The starting design was a 68-residue minibinder set against a thioredoxin from Bacteroidota.

Target sequence: MKVQELTKTEFLKKVANYEASPNKWVYKGDKPCIVDFYATWCGPCKMVAPILEELAEEYAGKIDIYKVDTEKEEGLAASFGIRSIPSLLFCPMNGQPQMAKGAMGKADFKKAINEVLLKKE

Starting design: DPEAARRRRLALVALRLSREFLEERGEADGVQFTVAYGPEGVFRVRARNPRGEVNPMYFSVDELEAAQ

No binding measurements entered this account; every structure and outcome was predicted by computation.

The binder's third strand lay along a target loop, with Tyr58 paired backbone to backbone with target Ile82. The tyrosine also packed among target Thr70, Glu74, Ala77 and Ala78 and hydrogen-bonded to Thr70 and Glu71. Binder Val54 and Pro56 covered target Trp41, while binder Arg44 and Arg46 formed salt bridges to target Glu74 and Glu71, respectively. Binder Phe21, Met57, Phe59 and Glu63 gathered around target Arg83.

## Candidate 1: N55V+Y58R

Following N55V+Y58R, the complex was predicted to be less stable than with the starting design, and no reliable pose emerged. Valine lacked the amide of Asn55, which had hydrogen-bonded to the backbone of target Arg83, and arginine put a flexible, charged chain where the Tyr58 ring had packed. Either loss could have been responsible.

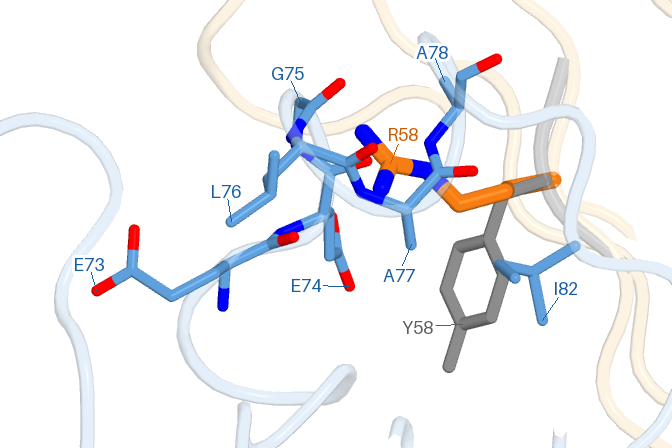
Y58R laid onto the earlier pose near target Glu74, Ala78 and Ile82, with the old side chain gray, the new one orange and target residues blue. The close-ups each come from a single predicted structure, whose polar contacts are dashed; the description keeps to bonds found in a majority of the models.

## Candidate 2: M57L+Y58F

Relative to the current lead, still the starting design, M57L+Y58F seemed to disfavor complex formation in the prediction. The binder could not be placed with confidence. Phenylalanine kept the ring but lacked the hydroxyl for bonding to target Thr70 and Glu71, while leucine introduced a branch beside target Arg83. Their effects could not be separated.

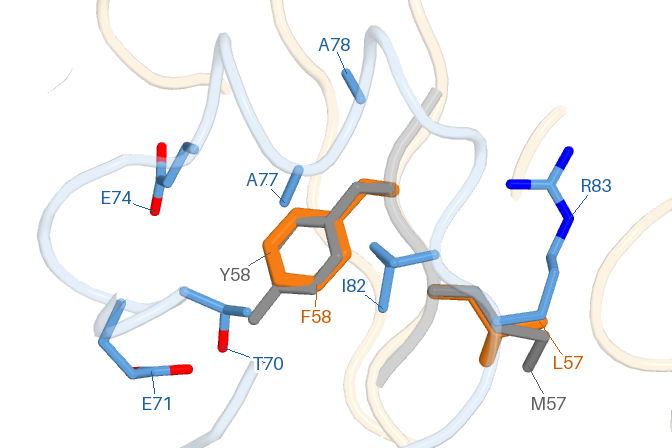
M57L+Y58F with target Thr70, Glu71, Glu74, Ile82 and Arg83.

## Candidate 3: Y58E+F59L

With Y58E+F59L, recognition of the target was expected to deteriorate. The pose was uncertain, but glutamate would have brought negative charge close to target Glu71 and Glu74, and leucine removed a ring that had rested on target Arg83. The starting design remained the current lead.

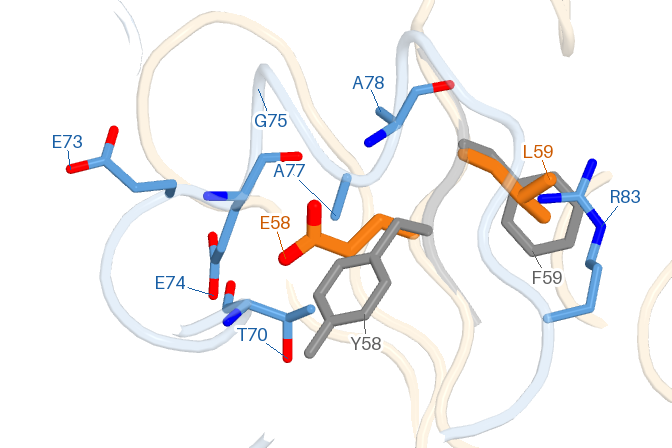
Y58E+F59L laid onto the earlier pose near target Thr70, Glu74, Ala78 and Arg83.

## Candidate 4: F21Y+G38R

For F21Y+G38R, predicted binding was greatly improved, and both replacements were carried forward. Gly38 had only grazed target Glu74, whereas Arg38 packed against it and formed a salt bridge, adding positive charge at an acidic patch. Tyr21 lay against target Arg83 as phenylalanine had. The salt bridge was the more visible change, although neither replacement was tested alone.

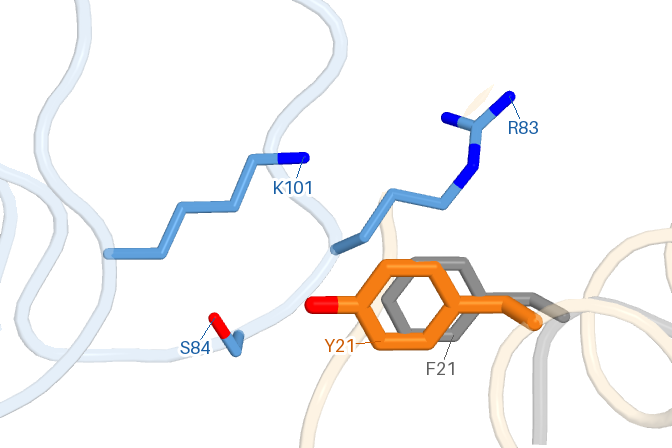
F21Y with target Arg83, Ser84 and Lys101.

## Candidate 5: M57F

Following M57F, the modelled complex was far less stable, and the replacement was dropped. Phenylalanine touched target Arg83 as methionine had, but binder Asn55 lost its packing against target Ser84. A bulky, rigid ring may have kept this strand from settling against the target loop.

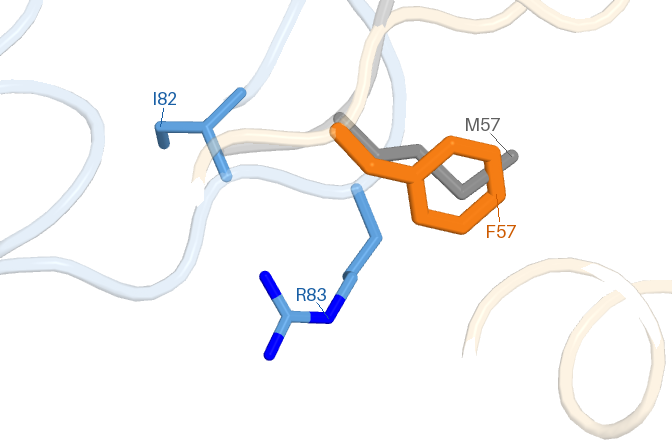
M57F beside target Ile82 and Arg83.

## Candidate 6: E40V+S60T

Compared with the current lead, E40V+S60T was predicted to favor complex formation, and both replacements were kept. Glu40 had hydrogen-bonded to the backbone of target Gly75 in the starting design but had no steady partner in the current lead. Val40 packed against target Glu74 and Gly75, and Thr60 rested on target Ala78, which serine had scarcely reached.

Binder Tyr58 lost a hydrogen bond to target Thr70. Closer nonpolar packing on the target helix, with less negative charge near Glu74, plausibly outweighed that loss.

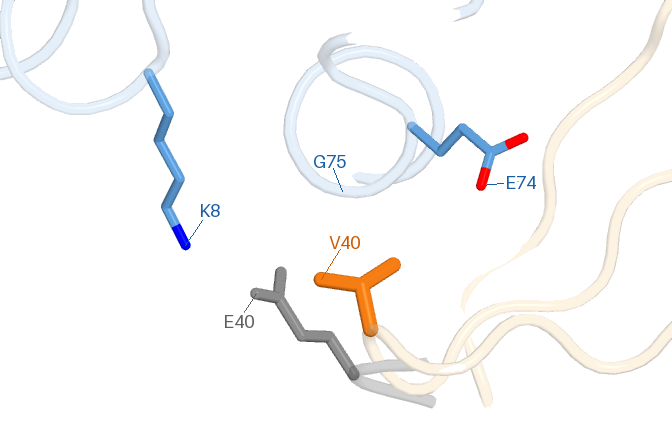
E40V with target Lys8, Glu74 and Gly75.

## Candidate 7: M57L+T60S

With M57L+T60S, recognition was expected to deteriorate sharply, so the current lead stood. Leu57 still met target Arg83, but Ser60 gave up most of the contact with target Ala78, and binder Val40 no longer packed against target Gly75. Losing threonine's methyl group may have loosened this edge, though leucine could also have contributed.

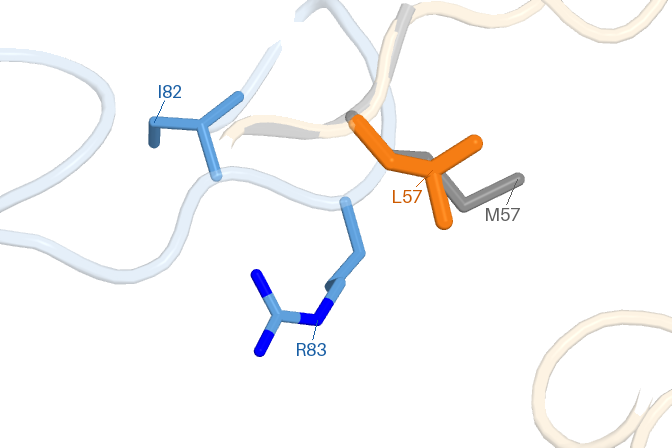
M57L beside target Ile82 and Arg83.

## Candidate 8: M57A

For M57A, computed binding improved, and this candidate became the current lead. Alanine was enough to maintain contact with target Arg83. Meanwhile, binder Tyr21 gained a hydrogen bond to target Ser84 and packing against Ser84 and Lys101. Trimming one side chain apparently let another reach the target, a reading consistent with the poor showing of the larger phenylalanine.

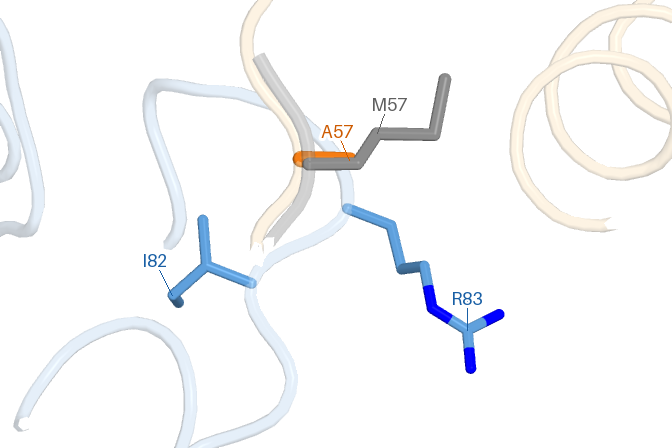
M57A beside target Ile82 and Arg83.

## Candidate 9: Y21F+R38G

Following Y21F+R38G, the complex was predicted to be much less stable, and the reversal was not kept. Phe21 still lay against target Arg83 and Ser84 but lost the hydrogen bond to Ser84 and the contact with Lys101. Gly38 surrendered the salt bridge and packing with target Glu74, and binder Val40 came away from target Gly75. This supported the value of Tyr21 and Arg38 as a pair without dividing the credit.

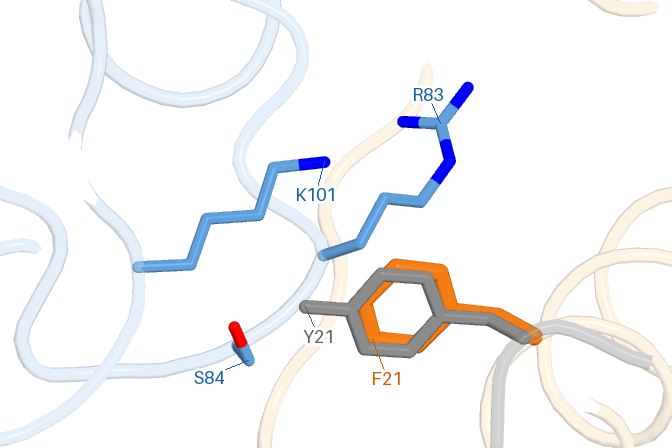
Y21F with target Arg83, Ser84 and Lys101.

## Candidate 10: V42L+A57R

Relative to the current lead, V42L+A57R seemed to strongly disfavor the modelled complex and was set aside. No dependable pose was found. Val42 had fitted against target Glu74 and Ala78, where leucine may have been too long. Arginine at position 57 would have added both bulk and like charge beside target Arg83.

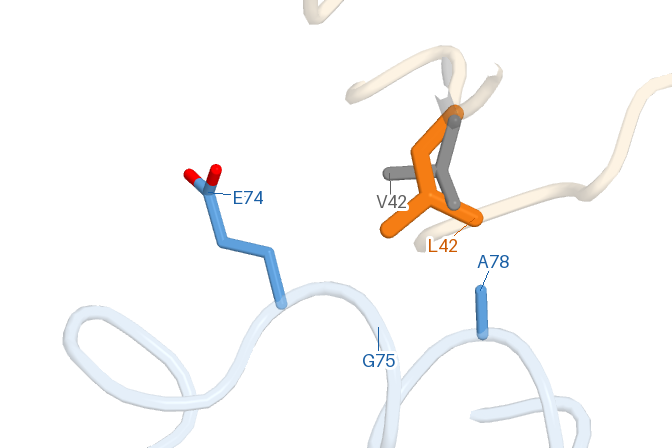
V42L laid onto the earlier pose near target Glu74, Gly75 and Ala78.

## Candidate 11: R38G+N55Q

With R38G+N55Q, recognition was expected to deteriorate markedly, and neither replacement was retained. Glycine again removed the salt bridge to target Glu74, and binder Val40 lost its hold on Glu74 and Gly75. Asn55 had hydrogen-bonded to the backbone of target Arg83 and Ile85; the longer glutamine kept the Ile85 bond and the packing against Ser84 but lost the bond to Arg83. Both sites may have shared in the decline.

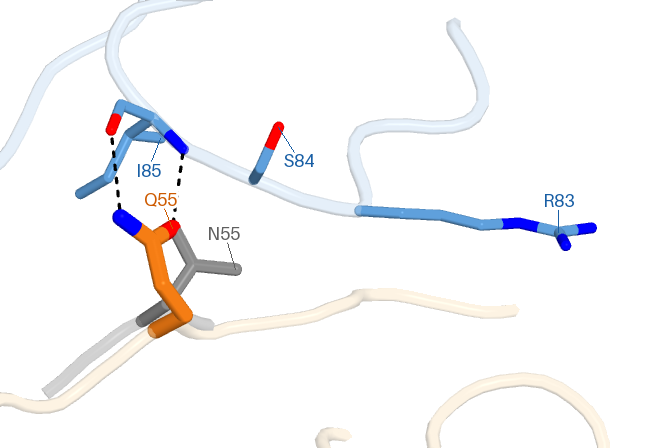
N55Q with target Arg83, Ser84 and Ile85.

## Candidate 12: N55I+F59I

For N55I+F59I, predicted binding was greatly weakened, leaving the current lead in place. The binder's position was unresolved. Isoleucine at position 55 offered no side-chain hydrogen bonds to the target backbone, and at position 59 it lacked the flat aromatic face that probably suited target Arg83.

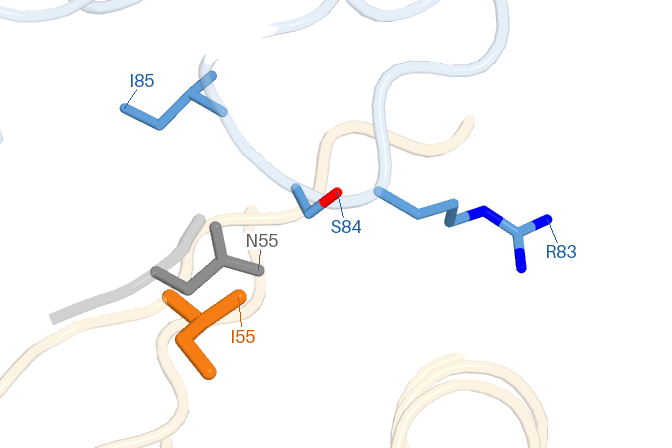
N55I with target Arg83, Ser84 and Ile85.

## Candidate 13: R44E+P56R

Following R44E+P56R, the computed complex was far less stable, and the pair was discarded. Without a trustworthy pose, only the old contacts offered clues. Glutamate at position 44 would have turned a salt bridge with target Glu74 into repulsion. Arginine at position 56 replaced a compact proline that had nestled against the hydrophobic Trp41 and Ile85 of the target.

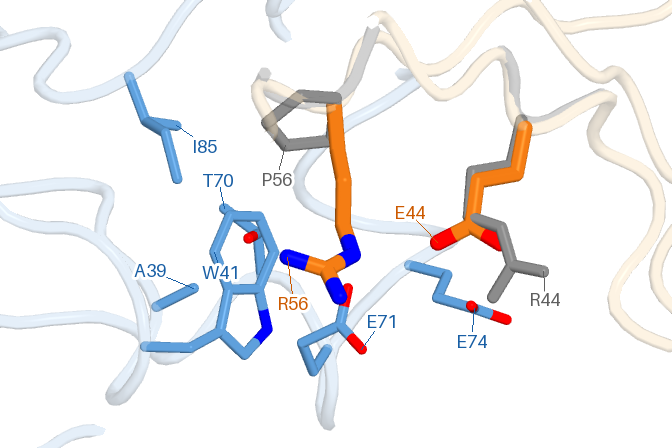
R44E+P56R laid onto the earlier pose near target Trp41, Glu71, Glu74 and Ile85.

## Candidate 14: Y21T+E63W

Against the current lead, Y21T+E63W was predicted to strongly disfavor complex formation and was not adopted. It too gave no convincing pose. Threonine was probably too short to span target Arg83, Ser84 and Lys101 as Tyr21 had, and tryptophan could not supply the salt bridge from Glu63 to target Arg83.

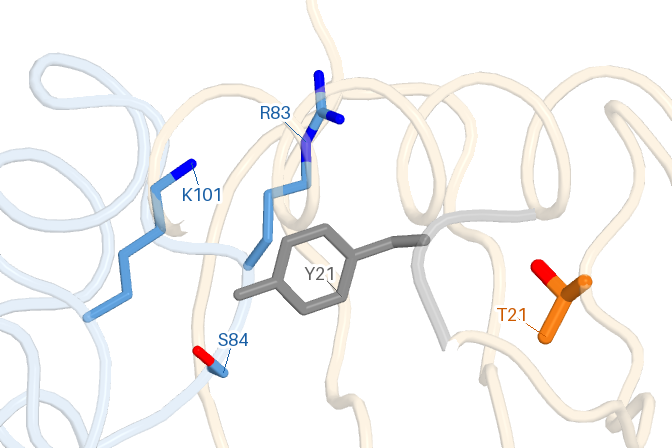
Y21T laid onto the earlier pose near target Arg83, Ser84 and Lys101.

## Candidate 15: T60Y

With T60Y, recognition was expected to deteriorate severely, so threonine stayed. Where Thr60 had rested on target Ala78, tyrosine packed against Gly75, Ala78 and Ser79 and hydrogen-bonded to Ser79 and the Gly75 backbone. Binder Arg44 and Tyr58 also gained polar contacts with target Glu71 and Thr70, respectively, although binder Val40 lost target Gly75. The contacts did not explain so large a decline: a busier interface was no guarantee of a better prediction.

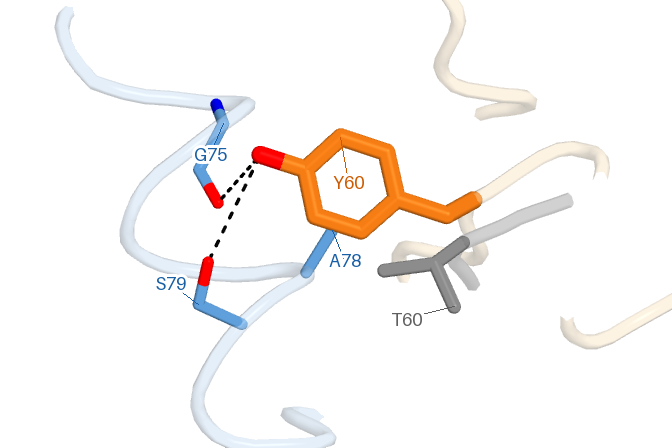
T60Y with target Gly75, Ala78 and Ser79.

## Candidate 16: R38K

For R38K, modelled binding was much weaker than for the current lead, and arginine was retained. Lysine preserved the salt bridge and packing with target Glu74. However, binder Val40 lost contact with target Glu74 and Gly75, and binder Val42 with Glu74, while binder Tyr58 regained a hydrogen bond to target Thr70. Charge alone appeared insufficient; arginine's broad guanidinium group may have held Glu74 where the valines could pack against it.

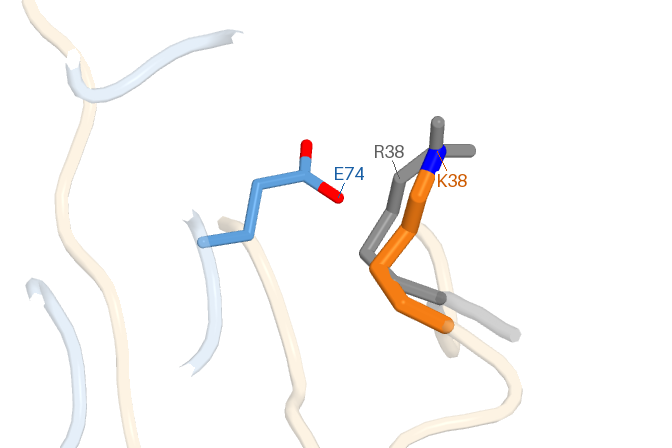
R38K beside target Glu74.

## The final design and the target's preferences

The best design was candidate 8, carrying F21Y+G38R+E40V+M57A+S60T. Its predicted binding was far better than that of the starting design, and its interface was modelled with confidence.

Final design: DPEAARRRRLALVALRLSREYLEERGEADGVQFTVAYRPVGVFRVRARNPRGEVNPAYFTVDELEAAQ

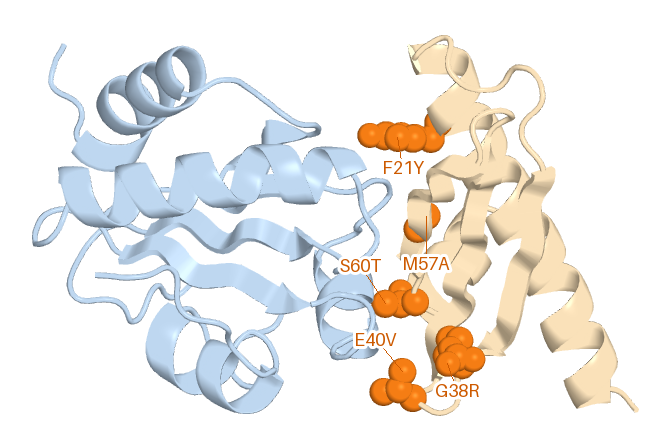
The whole final complex, with the target pale blue, the binder pale orange and side chains that differ from the start shown as orange spheres.

At the target's acidic patch, the predictions favored binder Arg38 and Arg44 facing Glu74, with the unvaried Arg46 facing Glu71. Beside them, compact side chains (Val40, Val42 and Thr60) suited the target helix from Glu74 to Ala78. Lysine at position 38 and tyrosine at position 60 were each strongly disfavored on their own.

Along the target loop, the favored binder kept Asn55 for backbone hydrogen bonds, Val54 and Pro56 against target Trp41, and Tyr58 for both ring packing and polar contacts. Around target Arg83, it combined aromatic Tyr21 and Phe59, acidic Glu63 and a small alanine at position 57. Many of these preferences came from paired replacements and were less certain individually. Overall, the predictions argued against bulk at position 57, like charges facing target Glu74 or Arg83, and removing the binder's hydrogen-bonding groups at positions 21, 55 and 58.